# Editing a minibinder against a DUF4431 protein

A phenylalanine juts from a loop of the target, a DUF4431 domain-containing protein from Betaproteobacteria. A 93-residue minibinder lays its β-sheet against this ring and the surrounding loops. Every structure and verdict here comes from computation, with no binding measured in the laboratory.

Target sequence: MTIRMKLSKLLFFSLFCPAAHAADCLKYEPDTVALSGTLHRATFPGRPNFESIAEGDEAETGFYLTLRAAICTQGDGGPEREPHKDVREIELVLTPAQYATLRPQLGQQVQLRGQLFSSFTGHHHADVLLRVAQ

Starting binder: MDEELKELAKEIAEVIKEEYGIQLVFKQYGKSLHADLNPEGTLTIALRREGDKLYLYVFVYDYEEGKYKIKKYEVESKEEILEIIREAIEKYL

Modelled complex:
Amino acid sequence: MTIRMKLSKLLFFSLFCPAAHAADCLKYEPDTVALSGTLHRATFPGRPNFESIAEGDEAETGFYLTLRAAICTQGDGGPEREPHKDVREIELVLTPAQYATLRPQLGQQVQLRGQLFSSFTGHHHADVLLRVAQ
Amino acid sequence: MDEELKELAKEIAEVIKEEYGIQLVFKQYGKSLHADLNPEGTLTIALRREGDKLYLYVFVYDYEEGKYKIKKYEVESKEEILEIIREAIEKYL
């Protein structure tokens, strides 16, 4: 029953479709952001070619956050600060201690804080990464 | 993508492969061409044109801070780029 409200009212549109609210895309480091989503593990092809595990590349497994609502990022044009739209997956950069803390939370909704940057090496498997602060 | 930048990247990769045996695989990230200088990706470079200027970025992972330190160089020639890359290889690898 959701109903709620009449969709014809223009005023309430400012109340936010999360993916469509482009007024303030998130900034990259040094700004700190908080992101919420489902924590999960994923595996991608690693070195030497970053193309295919089946053809001999190493497996690289890390933790990722699937956002409930897409975000956008803004940047000043540096290579680790490329703007991206419609970002739904965030790769997490974690210390060994942070991996241990988060591992029991795989599959759960979590909120993580940290600084964003955009991908710049073959070891980065998402367009946007979060260096987790806590 | 900037075809001149791609050709420059190929020329750089050829020289570095010949001089150091390092195969630079340039991949496009946004408007930049990036290559790792080592398998761990702790030393990485990017070539990027910003306006009419050409830049080389050098990313060096700082284990003490847990993040990359980034140096930005405005460059005007392949020779300048190669000199910076050689210095980075010699210092960090």
């Amino acid at each position: 029953m959701t109903i709620r409200m009449k969709l014809s009212k223009l005023l309430f549109f400012s109340l936010f479709c999360p993916a469509a609210h482009a007024a303030d895309c998130l900034k990259y480091e040094p700004d700190t952001v908080a992101l919420s989503g489902t924590l999960h593990r994923a595996t991608f092809p690693g070195r030497p070619n970053f193309e295919s595990i089946a053809e001999g590349d190493e497996a690289e497994t890390g933790f990722y956050l699937t956002l409930r609502a897409a975000i956008c990022t803004q940047g000043d044009g540096g290579p680790e600060r490329e703007p991206h739209k419609d970002v739904r997956e965030i790769e997490l950069v974690l210390t060994p201690a942070q991996y241990a803390t988060l591992r029991p939370q795989l599959g759960q909704q979590v909120q993580l804080r940290g600084q964003l940057f955009s991908s710049f090496t073959g070891h980065h498997h998402a367009d946007v990464l979060l260096r987790v602060a806590q | 993508m900037d075809e001149e930048l791609k050709e420059l990247a190929k020329e750089i990769a050829e020289v570095i492969k010949e001089e150091y045996g390092i195969q630079l695989v340039f991949k496009q990230y946004g408007k930049s061409l990036h290559a790792d200088l080592n398998p761990e990706g702790t030393l990485t470079i990017a070539l990027r044109r910003e306006g009419d200027k050409l830049y080389l970025y050098v990313f060096v992972y700082d284990y003490e801070e847990g993040k990359y330190k980034i140096k930005k160089y405005e460059v005007e020639s392949k020779e300048e780029i190669l000199e910076i890359i050689r210095e980075a290889i010699e210092k960090y690898l």

Each mutant is made from the working design, the best so far, and compared with it. Residues belong to the binder unless marked as the target's.

## Y29H

Problem: Y29, on the first strand, rests against target S119 and F120 and hydrogen-bonds to the backbone of target T121. What does histidine do here?

Solution: The mutant outperforms the start in silico and becomes the working design. H29 still lies against target S119 and F120, but now hydrogen-bonds to the serine's side chain and backbone, while K27 gains a salt bridge to target E51. The shorter polar ring may be better placed to pair with the serine.

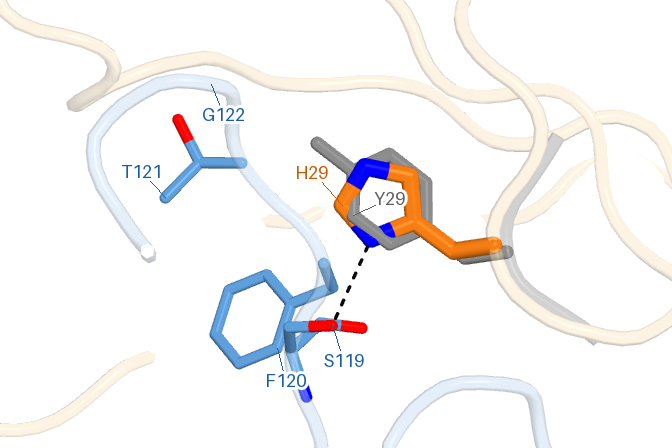
Y29H beside target S119, F120 and T121, with the old side chain gray, the new one orange and target residues blue. Each close-up shows one of several predicted models, with close polar atoms joined by dashes; the discussion ignores those that don't recur across predictions.

## S32T and R48E

Problem: S32, on the second strand, grazes target P79 and E82, and R48, on the third, forms a salt bridge with that glutamate. How do threonine and glutamate fare in their places?

Solution: This is a far poorer predicted binder, with no reliable placement on the target. Repulsion between E48 and target E82 is plausible, though the edits are not separated.

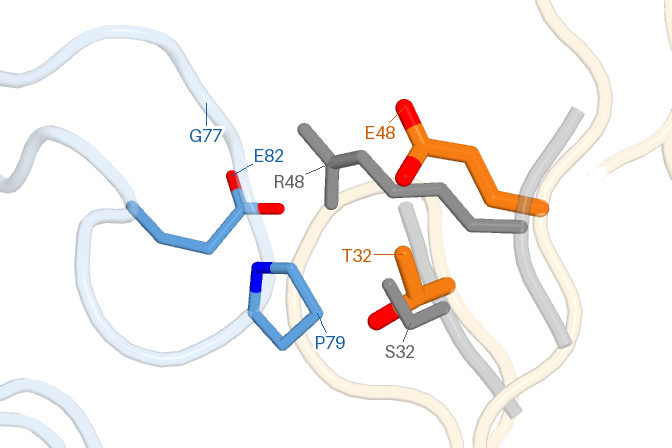
R48E and S32T near target G77, P79 and E82.

## D36S and Y57T

Problem: D36, on the second strand, hydrogen-bonds to target T121 and the backbone of target G122. Y57, on the fourth, leans on target P79. What happens when both shrink?

Solution: The pair is far inferior by the score, and the complex cannot be modelled with confidence. Shorter side chains may fall short of both target loops, but either edit could be responsible.

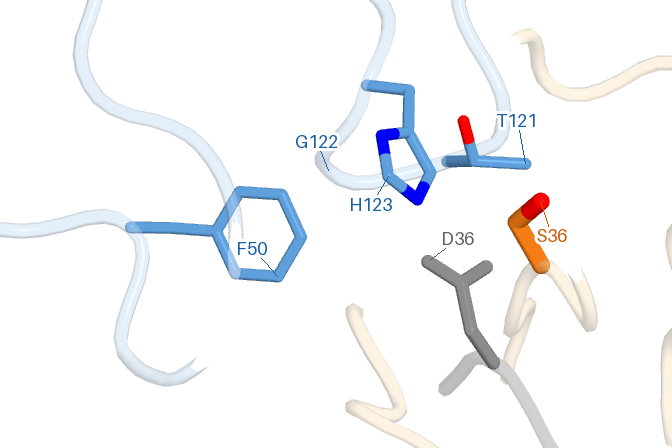
D36S with target F50, T121, G122 and H123.

## K31R and Y57E

Problem: K31, in a loop, hydrogen-bonds through its backbone to target E82, and Y57 covers target P79. What follows from arginine and glutamate here?

Solution: The mutant underperforms badly in silico, leaving the binder's position uncertain. K31R conserves charge, so suspicion falls on replacing a ring with an acid near an acidic target loop, though that edit is not isolated.

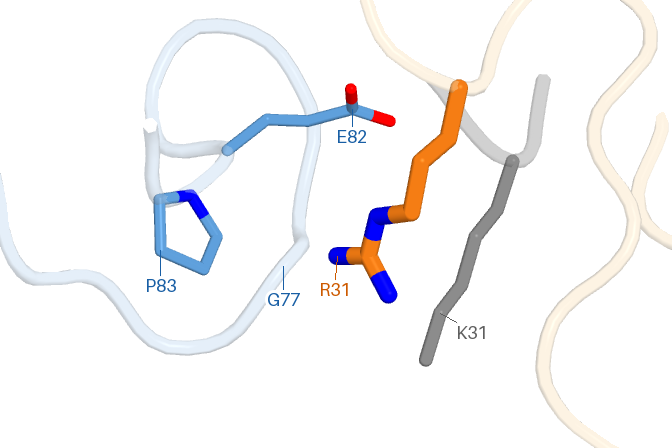
K31R near target G77, E82 and P83.

## K27R

Problem: K27, on the first strand, hydrogen-bonds to the backbone of target N49 and pairs with target E51. Does the type of positive side chain matter?

Solution: The two designs are about level by the score, and lysine stays. R27 only brushes those residues, suggesting that these polar contacts count for little.

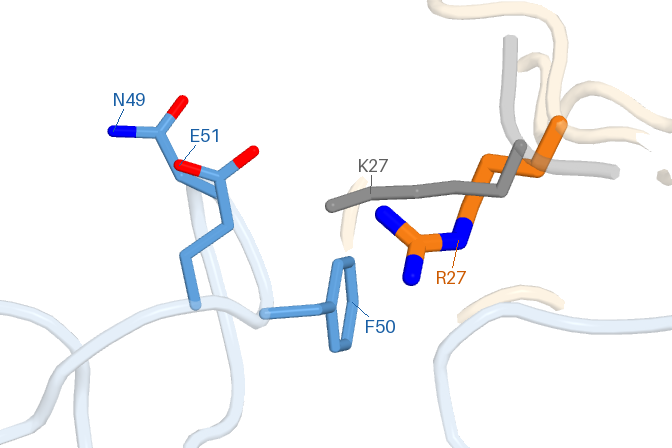
K27R beside target N49, F50 and E51.

## R48T

Problem: R48 reaches target E82 in a salt bridge. How does a short, neutral threonine compare?

Solution: It makes a poorer predicted binder. T48 has no lasting hold on the target, and the K31 backbone bond to target E82 also goes. A long, positive side chain seems to help secure this acidic loop, consistent with the R48E double mutant.

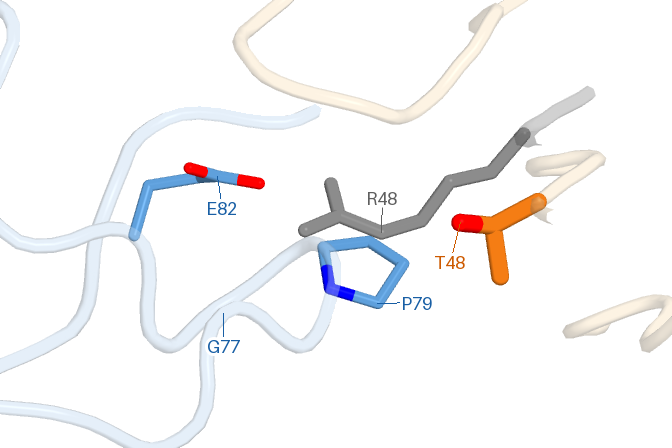
R48T with target G77, P79 and E82.

## I70P

Problem: I70, on the fifth strand, sits against target E80. What is the effect of proline?

Solution: The result is far inferior by the score. P70 scarcely reaches target E80, and hydrogen bonds from H29 to the target S119 backbone and from K31 to target E82 disappear. Proline lacks a backbone NH and probably distorts the sheet.

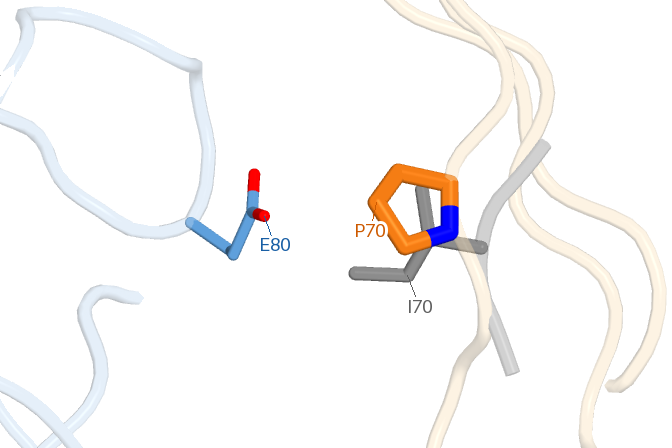
I70P next to target E80.

## Y68H

Problem: Y68, also on the fifth strand, presses against target F120. How does a smaller ring do?

Solution: This mutant is a far better predicted binder and takes over as the working design. H68 touches the same phenylalanine, so the contacts do not explain the gain. A compact ring may simply fit more comfortably.

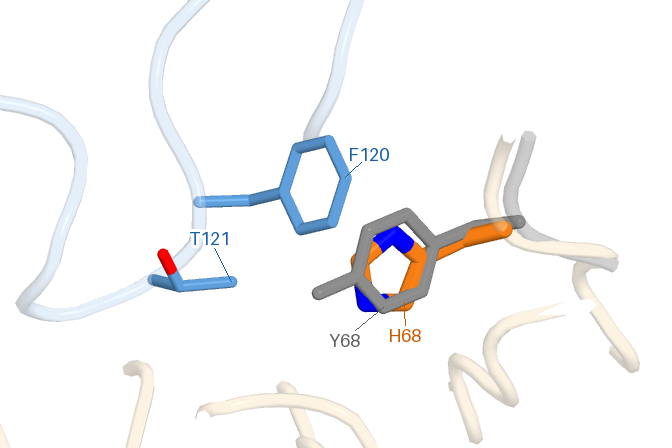
Y68H beside target F120 and T121.

## E80D

Problem: The binder's own E80 lies in its second helix, without regular contact with the target. Does shortening it register?

Solution: Performance in silico is essentially unchanged, and the edit is dropped. D80 keeps the charge and likewise stays off the interface.

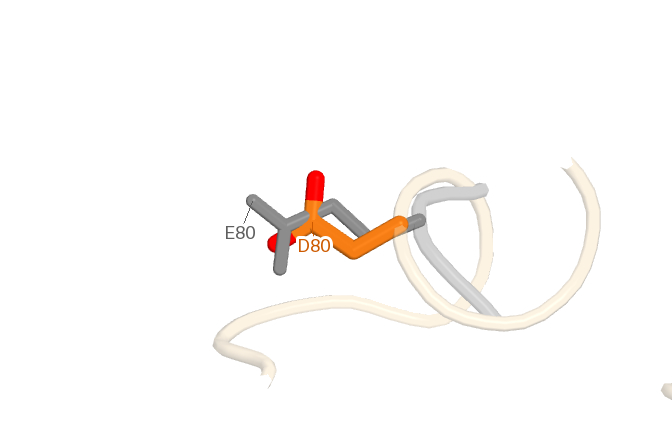
E80D, with no target residue close enough to draw.

## H68Q

Problem: H68 lies against target F120. What happens with glutamine, which is also polar?

Solution: The mutant is far inferior by the score and yields no trustworthy complex. Tyrosine and histidine both support a docked binder, so this position probably needs a flat ring against the phenylalanine, with histidine the better size.

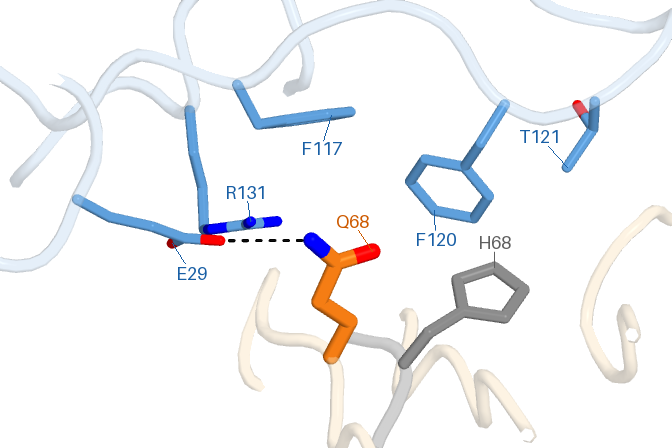
H68Q among target E29, F117, F120, T121 and R131.

## K31Y

Problem: K31 now makes only glancing contact with target E82. How does tyrosine fare in this loop?

Solution: It underperforms in silico, even though the Y31 backbone hydrogen-bonds to target E82. Losing a positive charge near an acidic loop may outweigh that bond.

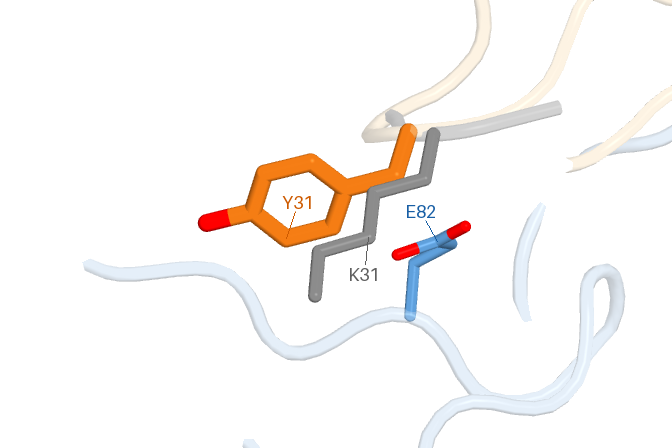
K31Y next to target E82.

## H29K and G41A

Problem: H29 touches and hydrogen-bonds to target S119, while G41, in a loop, skims target T121 and H123. What do lysine and alanine bring?

Solution: Together they are superior by the score, and both enter the working design. K29 keeps a hydrogen bond to target S119, lies along target F120 and reaches the target T121 backbone. A41 nestles against that threonine, although E40 loses its backbone bond to target H123. Lysine's reach and alanine's methyl group could each help, and the credit cannot be divided.

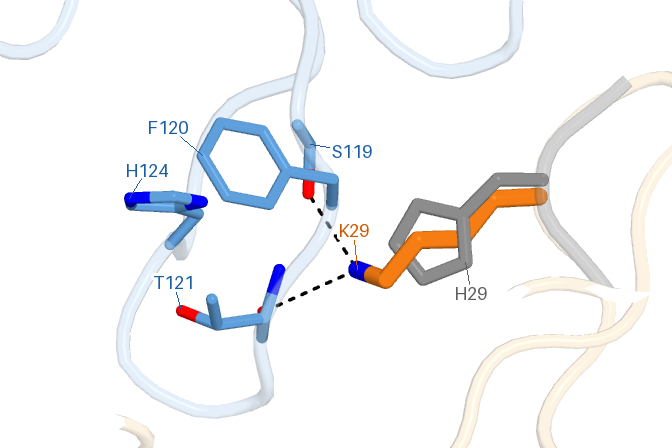
H29K with target S119, F120, T121 and H124.

## S32N

Problem: S32 just grazes target P79. What does the larger asparagine do?

Solution: The mutant is an equally good predicted binder, near enough, and serine is retained. N32 contacts target P79 and hydrogen-bonds to target E82 and the target G77 backbone, while K29 slips off target F120. The new bonds may merely replace bonds to water.

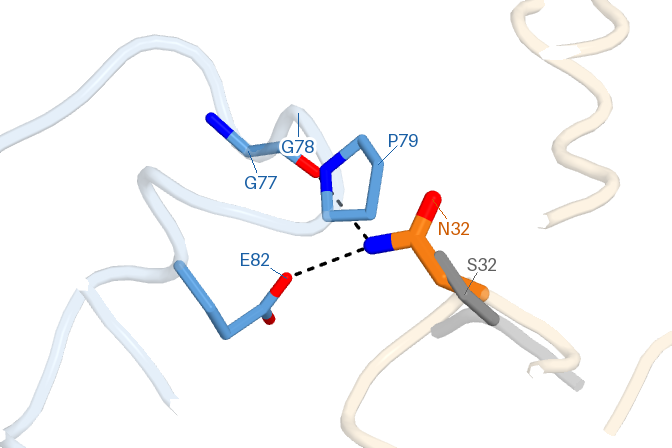
S32N near target G77, G78, P79 and E82.

## V25N and Y63K

Problem: V25 and Y63 occupy loops and make no consistent target contact. What comes of asparagine and lysine there?

Solution: The pair roughly ties with the working design in silico and is not kept. Neither new residue engages the target. K29 loses its bond to the target T121 backbone, apparently at little cost.

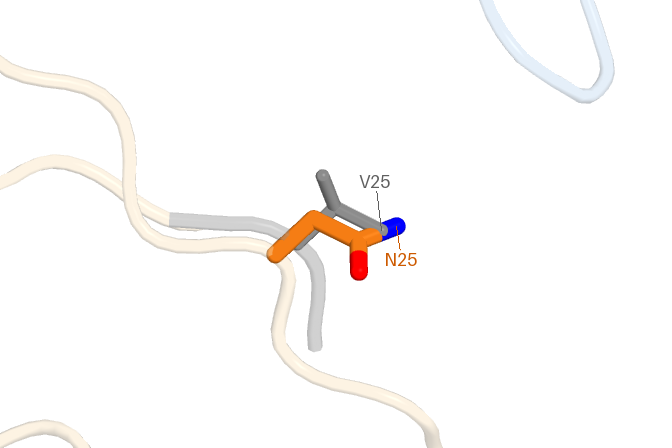
V25N, with no target residue within drawing range.

## F59I

Problem: F59, on the fourth strand, touches both target P79 and target F120. How does isoleucine, another hydrophobic residue, compare?

Solution: It gives a much poorer predicted binder. I59 still meets both residues, but K29 and T44 lose contacts with target T121. A broad ring probably fills the space between the two target loops better than a branched chain.

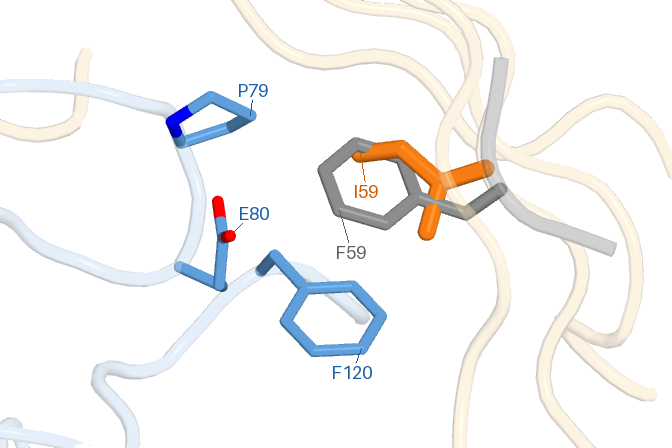
F59I with target P79, E80 and F120.

## E65K

Problem: E65 sits in a loop with no persistent target contact. What does reversing its charge do?

Solution: The mutant underperforms by a wide margin in silico. K65 does not engage the target either, yet the interface shifts: P39 moves from target R47 to target P48, and K29 and D36 lose contacts with target T121. Local contacts offer no explanation, though longer-range electrostatics might.

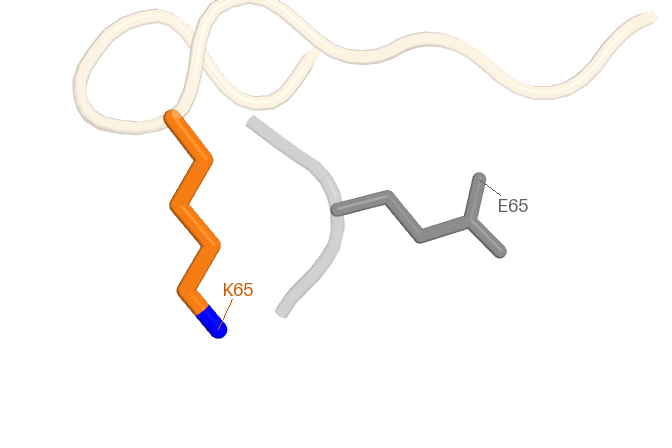
E65K, with the old binder laid onto the new pose and no target residue near enough to draw.

## K67N

Problem: K67, on the fifth strand, forms a salt bridge with target E29 but also lies against the like-charged target R131. How does neutral asparagine fare?

Solution: It is inferior by the score. N67 hydrogen-bonds to target R131, but the salt bridge is gone and A41 shifts from target T121 to target F50. The bridge may be worth more than relief from repulsion.

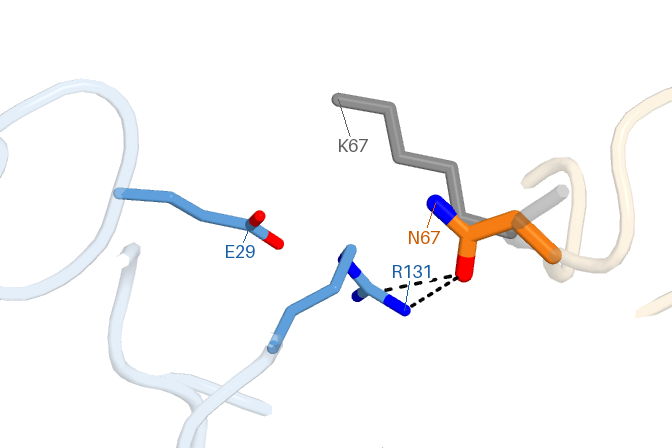
K67N near target E29 and R131.

## D36Q

Problem: D36 rests on target T121 and hydrogen-bonds to the target G122 backbone. What changes with a longer, uncharged glutamine?

Solution: Predicted binding is far poorer. Q36 turns toward target F50 and the target P48 backbone, and P39 loses its contacts with target R47 and H123. Aspartate's length and charge seem matched to this turn, which also fits the earlier D36S double mutant.

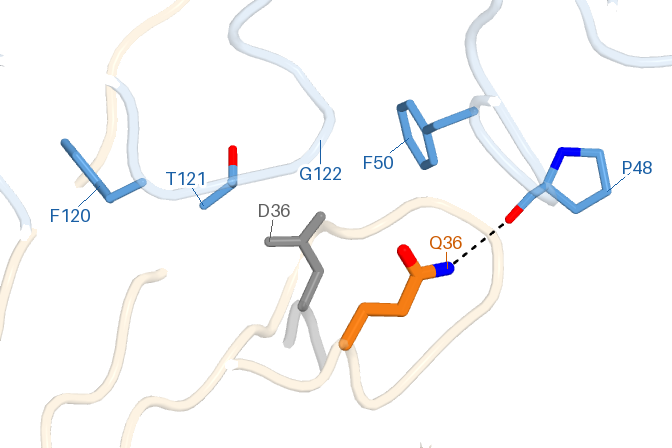
D36Q among target P48, F50, F120, T121 and G122.

## A41H

Problem: A41 sets its methyl group against target T121. What does a histidine do in this spot?

Solution: The mutant heavily underperforms in silico. H41 touches target F50, T121, G122 and H123 and hydrogen-bonds to the backbone of the last two. However, P39 leaves target R47, and K29 loses its bond to target T121. The bulky ring may pry the binder out of position despite its extra contacts.

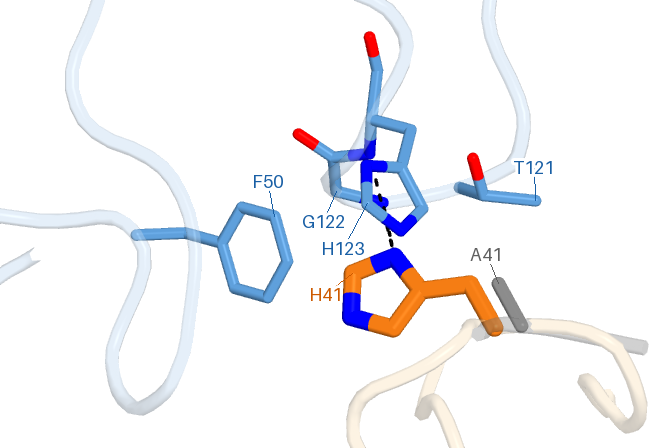
A41H with target F50, T121, G122 and H123.

## The resulting design

The best design carries Y29K, G41A and Y68H. It is a far better predicted binder than the start, and its interface is modelled with confidence.

Final binder: MDEELKELAKEIAEVIKEEYGIQLVFKQKGKSLHADLNPEATLTIALRREGDKLYLYVFVYDYEEGKHKIKKYEVESKEEILEIIREAIEKYL

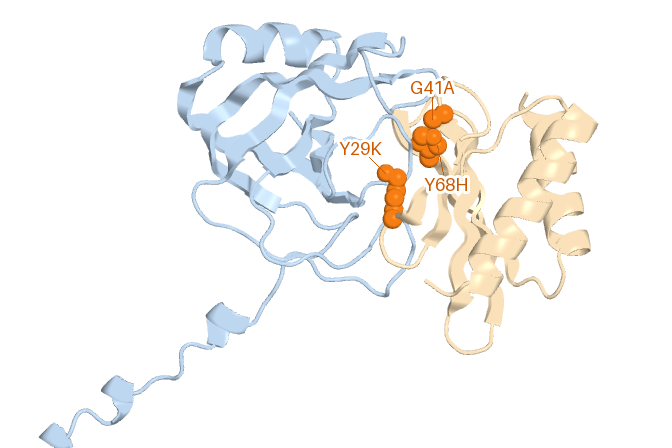
The whole final complex, with the target pale blue, the binder pale orange and side chains that differ from the start as orange spheres.

## What the target wants

The predictions favor rings around target F120 and P79. F59 and H34 touch both, although H34 is never varied. Y57 covers the proline, and a compact histidine at 68 suits the phenylalanine.

Along target S119 to H123, they favor a hydrogen-bonding side chain at 29, a short aspartate at 36 and a small residue at 41, with K29 and A41 the best combination tried. Positive side chains are preferred at 48 and 31, near target E82, and at 67, near target E29.

The models argue against proline at strand position 70, losing the ring at 59 or 68, bulk at 41 and charge reversal at 65. Extra hydrogen bonds alone do not make a better predicted binder.